# Designing a minibinder against glycine cleavage system H protein

The target is the glycine cleavage system H protein from Aspergillus.

Target sequence: MSALASSFRPVASRFLAQKLPLSAVRRATPVSFPRGSVRSFSQSPFWQLKKYTESHEWIELADNGKTAKIGITAYAAHSLGDVVYVELPSEGLEVSANEPVGAVESVKSASDVLSPVAGTVVRGNAILEDKAKFINESPEAEAWIAEIEVADAAELDSLLDEAAYKAHIEAEDH

Starting binder sequence: QSLIRIIKAYIRRLRRRLRRIEASGSGSAGEYREYIELERERFDAIRLLEYLQRRRRLRRRRRQ

Structure prediction before any mutation:
Amino acid sequence: MSALASSFRPVASRFLAQKLPLSAVRRATPVSFPRGSVRSFSQSPFWQLKKYTESHEWIELADNGKTAKIGITAYAAHSLGDVVYVELPSEGLEVSANEPVGAVESVKSASDVLSPVAGTVVRGNAILEDKAKFINESPEAEAWIAEIEVADAAELDSLLDEAAYKAHIEAEDH
Amino acid sequence: QSLIRIIKAYIRRLRRRLRRIEASGSGSAGEYREYIELERERFDAIRLLEYLQRRRRLRRRRRQ
């Protein structure tokens, strides 16, 4: 009778198990980032510019404060296994937070790569078209998937820092 | 013109159709059946792609 089983999409995704969300469990919210000595200027570690999502994406704002690179975490890359295909975004694609900006596929499973923040795609990482295995080898450095022009850099403040992300994945393992 | 390039283009088309169904979400039985078939086709294409890429790598290693 009810044609609106409403959960059509989520049910279909669970049935196939081939297209899994990268994240499923959230337990504790990590503490805020400690305020150690502040390094002015470009000597800040790039780690302080990198943010994470509960769905296992990372985003790193460039020094220009306007563009950012997005990829999947090492945890997600390990969970996927050997990657064989990366779908890169088209230049000019406008995305909102949590909209797909790309995808990663292995013979084991597949996951959409969701943009952590709103923006407009500048480019995809063309190296991944021929070398999808870079996702497994350098997921958080050379194997960035998309570069976007960020709509509002303040959105990054609400994302997880590295400590919070590590707490998140430890909670998932237990 | 390699078969690898053709399969990659096919996978991208399958994924685009899948996303369109996910976004519309009408919930009809026909749409659900189509979604399942497309997911199976995508998975098979990925396995074929892995095989072709591995075979290509082995052929390149035969140069000594």

Every structure and outcome here is a computed prediction, and none rests on a binding measurement.

## The helices facing the target's E87, E105 and D112

In the binder's second helix, E39 only grazes the target's L16, Q18 and K19. What does E39V do? It is predicted to be tolerated, with no real gain, so the starting design remains the incumbent, the best so far. V39 has no steady contact, and the binder shifts, trading some contacts for others. This glutamate appears dispensable.

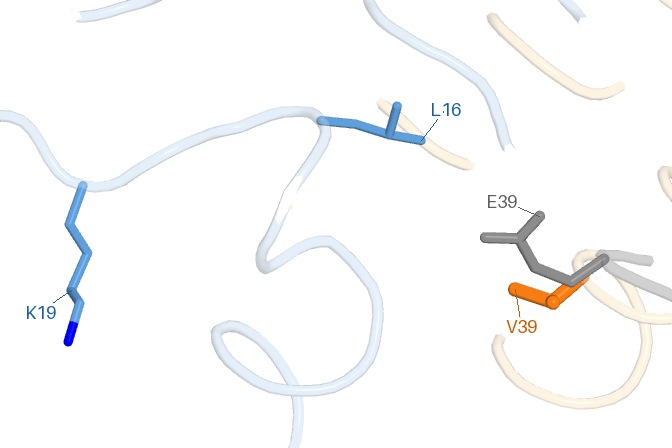
E39V is shown near the target's L16 and K19, with the old side chain gray, the new one orange and target residues blue. Each close-up shows one of several predicted models, with close polar atoms joined by dashes; the description keeps to bonds found in a majority of the models.

On the first helix, binder R15 forms salt bridges with the target's E87, E105 and D112, though it also lies near the like-charged K19. Binder E39 and F43 touch only lightly, the latter at target V107. How does R15I+E39D+F43A fare? It comes out far behind in the prediction, with no reliable pose. Isoleucine cannot pair with acids, a plausible cause, but the companion edits may share the blame.

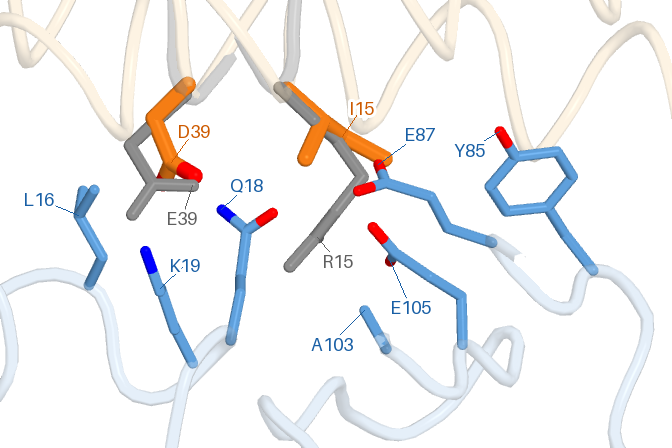
R15I and E39D are laid onto the earlier pose, near target K19, E87 and E105.

Binder R12 lies against the target's E87 and hydrogen-bonds to its L88 backbone, Y32 rests on target F8, and I36 has no steady partner. What follows from R12F+Y32F+I36V? The design is much less likely to bind, by the model, which cannot place it with confidence. Phenylalanine's side chain cannot supply the hydrogen bond at position 12, although that edit is not tested alone.

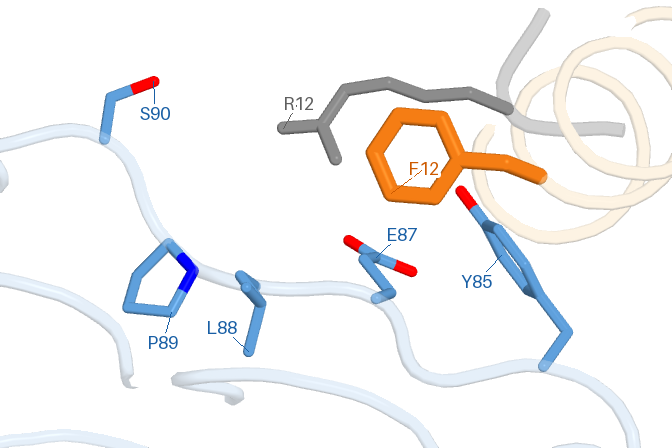
R12F is shown with target Y85, E87 and L88.

Does A23L matter, when this first-helix alanine makes no lasting contact with the target? The predicted effect is strongly negative. The pose shifts, yet L23 finds no steady partner either, so the contacts do not explain the loss.

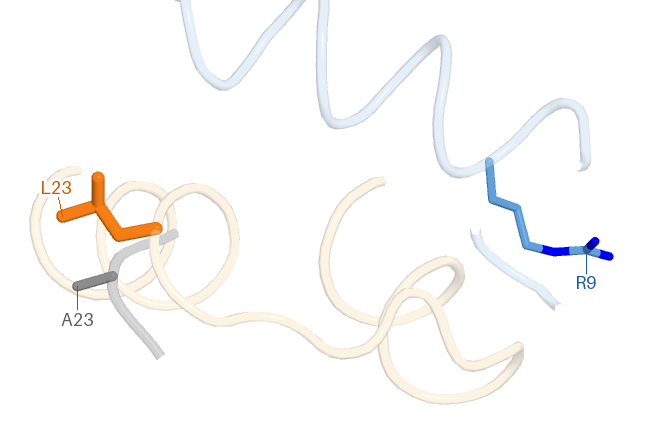
A23L is shown near target R9.

From the second helix, binder R42 lies against the target's E105 and forms a salt bridge with it. What happens with R42V? It is predicted to be severely damaging, and no dependable pose emerges. This edit stands alone, so the loss belongs to position 42. Valine probably lacks both the reach and the charge that the glutamate calls for.

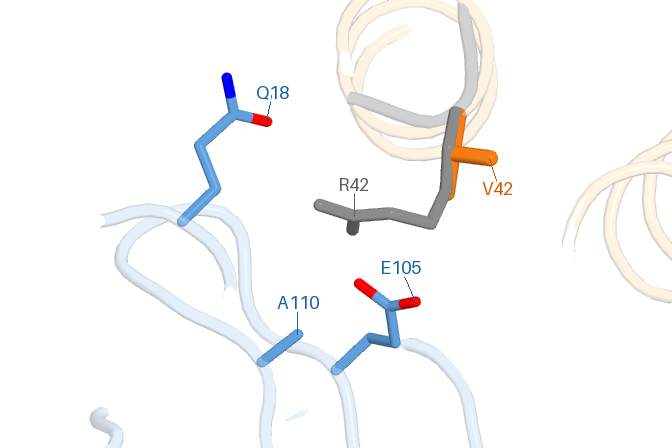
R42V is laid onto the earlier pose beside target Q18, E105 and A110.

What about R15L+R42K, which changes both binder arginines paired with target E105 and keeps a positive charge at 42? It is expected to hurt badly, and the model cannot settle on a placement. Leucine forfeits the salt bridges of R15, which may be enough to explain the result. Whether lysine alone could serve at 42 stays open.

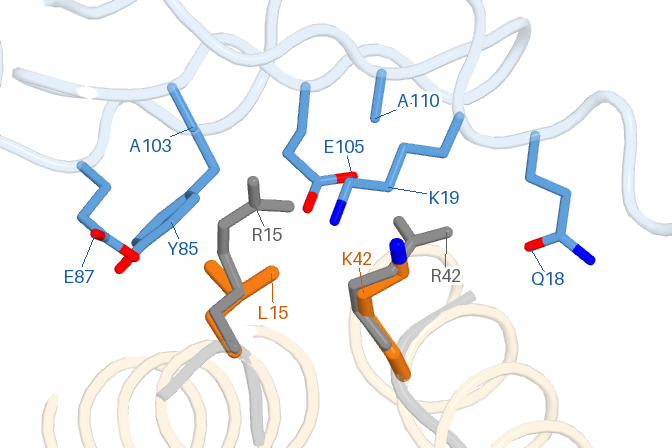
R15L and R42K are laid onto the earlier pose near target Y85, E87 and E105.

Binder R19 bridges to the target's E87 and D112, G27 in the loop brushes target A3, and R42 pairs with target E105. Where does R19H+G27L+R42S land? Far behind the incumbent in the prediction, with no trustworthy pose. Histidine is mostly neutral and serine is short and uncharged, so lost charge pairing is again the likely reason.

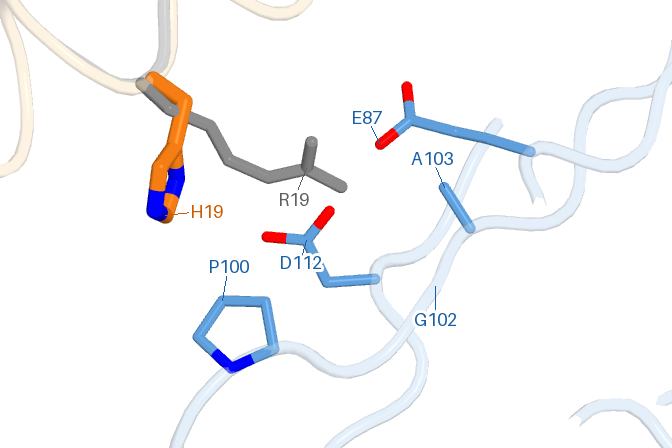
R19H is laid onto the earlier pose near target E87, P100 and D112.

## Around the target's S7 and its Y85 strand

Neither R16 on the binder's first helix nor I36 on its second holds a steady contact. What should we expect from R16Q+I36E? The design is more likely to bind, by the model, and becomes the incumbent, carrying both edits forward. The pose shifts and E36 now rests against target S7, while Q16 has no stable partner. The new contact may help, as may trimming the binder's large positive charge, but the edits cannot be credited separately.

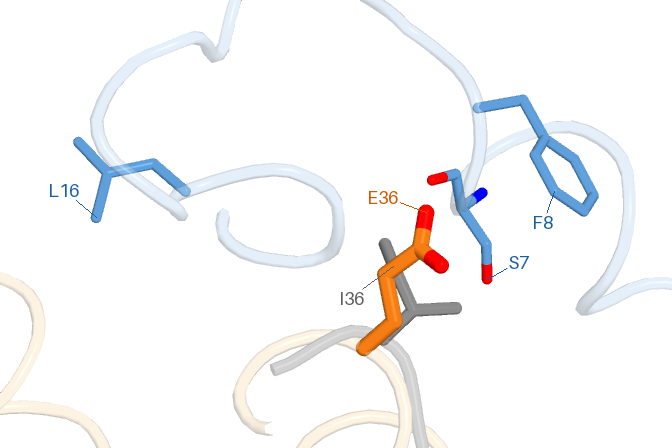
I36E is shown with target S7, F8 and L16.

Binder R12 touches the target's E87 and L88, E36 meets its S7, and R42 pairs with its E105. How does R12H+E36S+R42I compare? The predicted effect is large and negative. The binder adopts a different pose, in which I42 leans on target V107 and neither H12 nor S36 keeps a steady contact. That hydrophobic contact apparently cannot replace the polar ones given up.

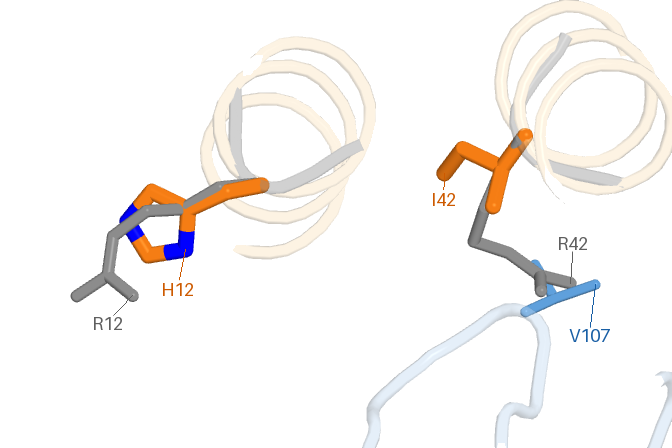
R42I and R12H are shown with target V107, the old binder laid onto the new pose.

Binder I46, on the second helix, nestles among the target's Y85, E105 and V107, whereas I21 has no regular partner. What does I21M+I46Y bring? It is predicted to be highly damaging, leaving the placement uncertain. Tyrosine may be too bulky for the space isoleucine fills, though a contribution from I21M cannot be excluded.

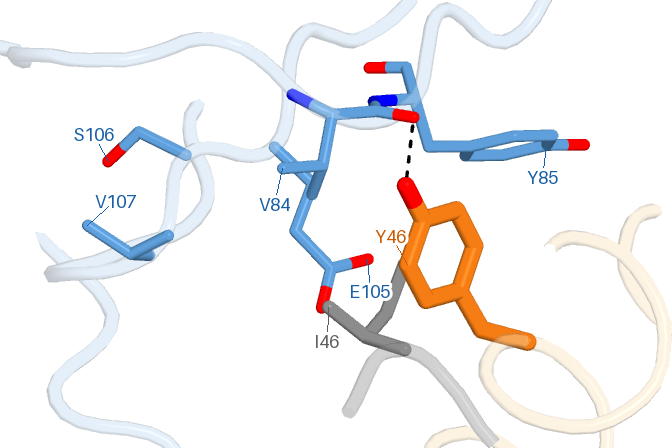
I46Y is shown among target V84, Y85, E105 and V107.

On the first helix, binder K8 lies on target Y85 and hydrogen-bonds to the backbone of target E129. What does K8Q change? It is predicted to be advantageous and joins the incumbent. Q8 keeps both interactions, so neither seems to need a charge. In the shifted pose, binder R5 gains a salt bridge to target E129, R15 settles on target Y85 while leaving A103, and R56 hydrogen-bonds to the backbone of target D130. Binder E22 also loses its unfavorable closeness to target D112. The benefit probably comes from this wider adjustment.

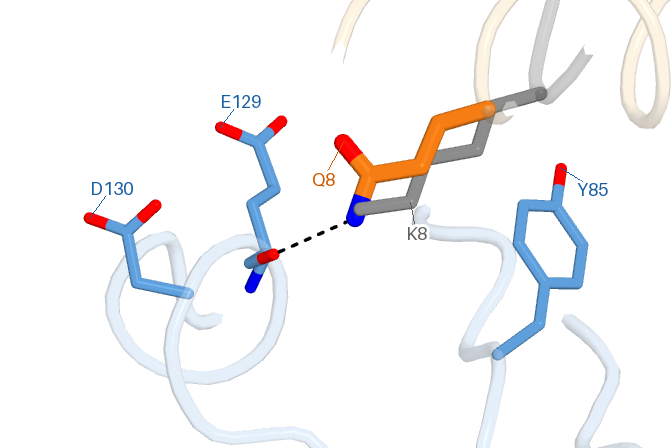
K8Q is shown with target Y85, E129 and D130.

At this point binder R12 hydrogen-bonds to the backbone of target L88, while Q1 and E39 lack steady contacts. What comes of Q1M+R12Y+E39D? The design comes out ahead in the prediction, and all three edits pass into the new incumbent. Y12 lies against target E87, and binder Q16 gains a hydrogen bond to the same glutamate. M1 stays unengaged and D39 just brushes target Q18. The changes around E87 are a tempting explanation, but R12Y is not isolated, and the designs with phenylalanine or histidine here also carried other edits.

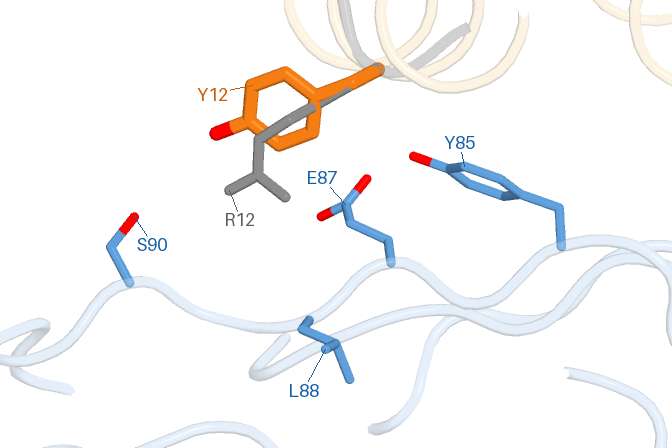
R12Y is shown with target Y85, E87, L88 and S90.

Binder R15 now rests on target Y85 as well as bridging to the acidic patch, Q16 bonds to target E87, and E31 has no stable contact. How does R15I+Q16N+E31Y do? It is much less likely to bind, by the model, and yields no convincing pose. As in the other designs that replace R15, a hydrophobic side chain presumably leaves the acids unmatched. The shorter asparagine may also fall short of E87.

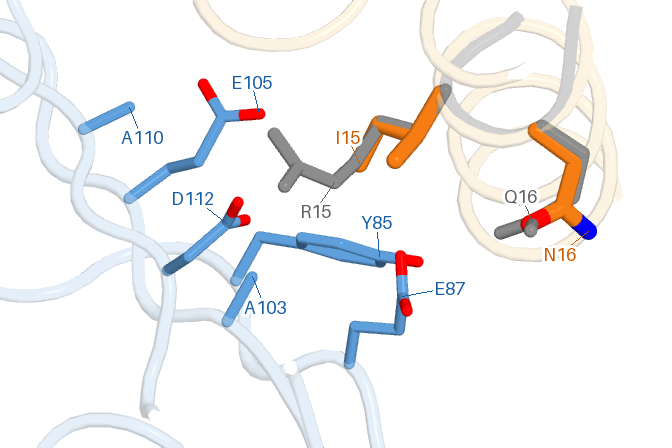
R15I and Q16N are laid onto the earlier pose near target Y85, E87, E105 and D112.

## The target's V84 and the flanks of the interface

Binder Q53, on the second helix, hydrogen-bonds to the backbone of target V84. What is the effect of Q53I? It is expected to hurt greatly, and the model finds no secure placement. Isoleucine might look like a natural neighbor for valine, but the partner here is the polar backbone, to which a hydrocarbon side chain cannot hydrogen-bond. That is the probable cost.

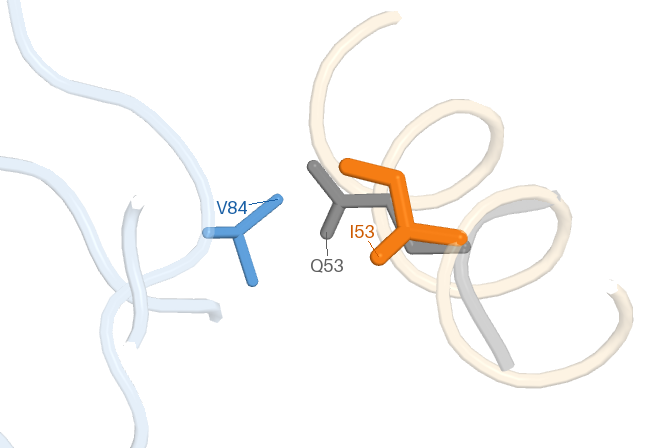
Q53I is laid onto the earlier pose beside target V84.

In the first helix, binder E22 rests on the target's F15 and forms a salt bridge with its K19, while S24 has no lasting contact. What does E22V+S24A do? The predicted effect is about neutral, and the incumbent stays. The pose shifts, V22 meets target L4, A24 remains unengaged, and binder Y35 loses target F15. This salt bridge seems dispensable, or else the new packing offsets its loss.

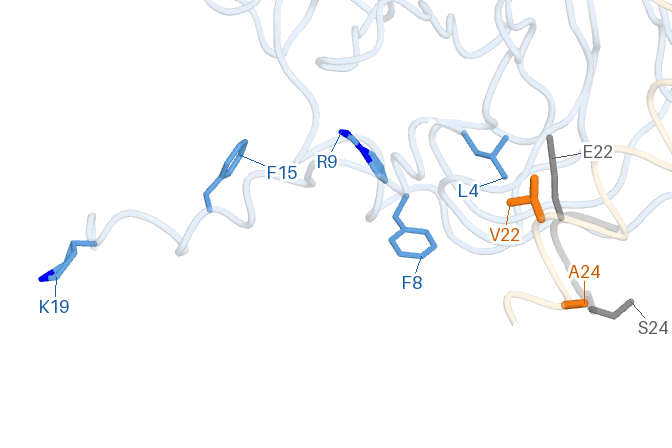
E22V and S24A are shown with target L4, F15 and K19.

Binder Y10 sits in the first helix without a steady target partner. Does Y10E make a difference? It comes out roughly level in the prediction and is not kept. E10 has no partner either, but the pose shifts, parting binder E22 from the target's F15 and K19, and binder Y35 from F15. This again suggests that those contacts contribute little.

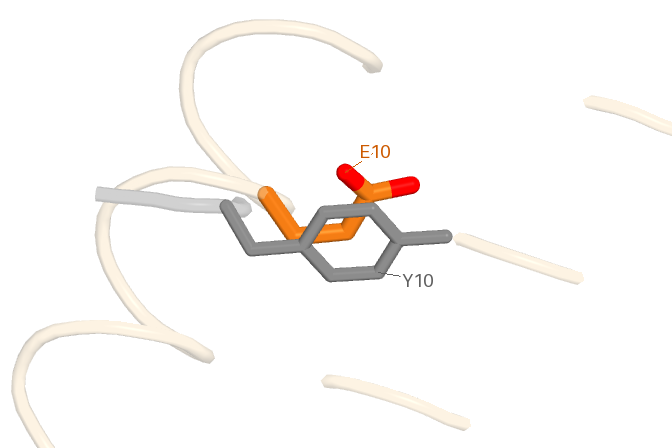
Y10E is shown with no target residue close enough to be drawn.

Binder R5 forms salt bridges with the target's E129 and D130, and R19 with its E87 and D112. What is the verdict on R5Y+R19A? The pair is predicted to be very damaging, with no credible pose. Charge pairing is removed toward both ends of the first helix, which likely loosens its hold, though we cannot tell which arginine matters more.

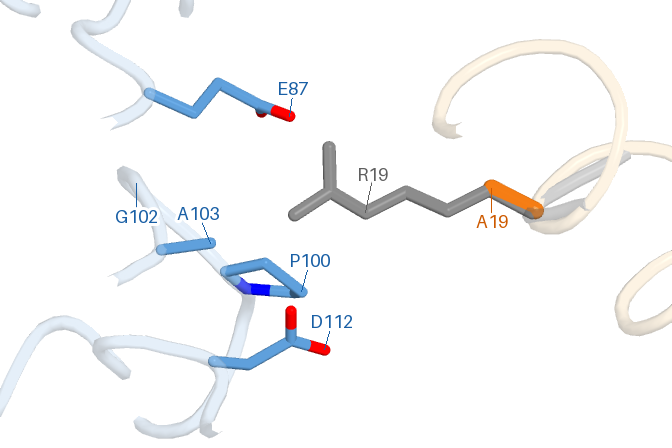
R19A is laid onto the earlier pose near target E87, A103 and D112.

Binder E41 has no steady contact, and Q53 still bonds to the backbone of target V84. How does E41L+Q53I turn out? It comes out behind the incumbent in the prediction, though less severely than Q53I alone. In a shifted pose, I53 only skims V84 and L41 finds no regular partner. The missing hydrogen bond fits both losses, but the contacts do not show why E41L softens this one.

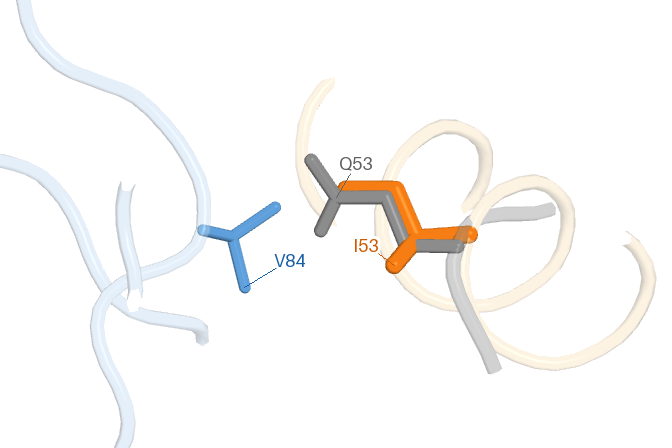
Q53I is shown beside target V84.

Neither I6 on the binder's first helix nor A29 on its second touches the target steadily. What happens with I6R+A29L? The edits are predicted to be tolerated, without an advantage, and the incumbent stands. Neither new side chain engages, and binder E22 loses its salt bridge to target K19. An extra arginine seems to offer little without an acid to meet.

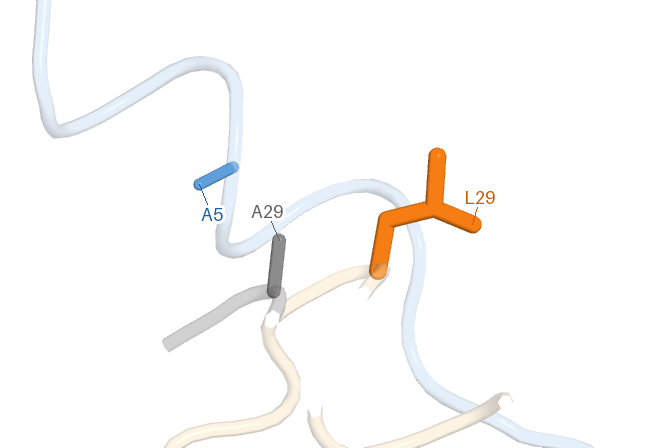
A29L is shown near target A5.

## The interface as a whole

The best design overall carries Q1M+K8Q+R12Y+R16Q+I36E+E39D. It comes out far ahead of the start in the prediction, and its interface is modelled with confidence.

Final binder sequence: MSLIRIIQAYIYRLRQRLRRIEASGSGSAGEYREYEELDRERFDAIRLLEYLQRRRRLRRRRRQ

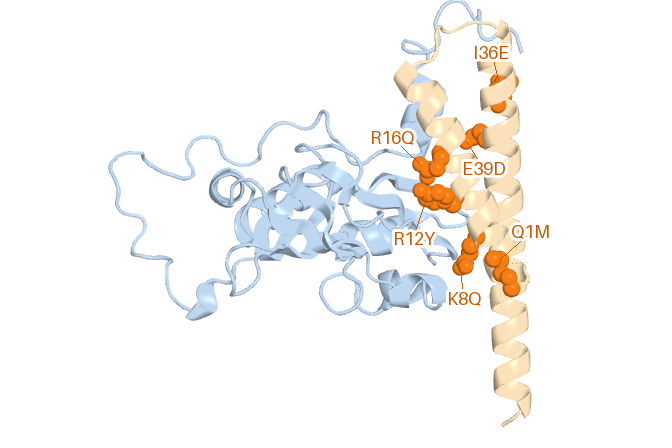
The final complex is shown with the target pale blue, the binder pale orange and the side chains that differ from the start as orange spheres.

What, then, does this target want? The predictions favor long, positive side chains facing its E87, E105 and D112, supplied by binder R15, R19 and R42, with R5 reaching the target's E129 and D130. The evidence is cleanest for R42, since the others change only alongside further edits.

Beside these charges, the favored design covers the target's V84, Y85 and V107 with aliphatic side chains at binder positions 11, 46 and 49, joined by E50. Glutamines at 8 and 53 provide hydrogen bonds to the target's backbone. Binder Y12 and Q16 at target E87, and binder E36 at target S7, belong to favored combinations, with their individual worth unresolved.

The predictions leave room for change at binder positions 6, 10, 22, 24, 29 and 39. They argue against leucine at 23, probably against a bulky ring at 46, and most consistently against replacing Q53 with isoleucine or the acid-facing arginines with uncharged side chains.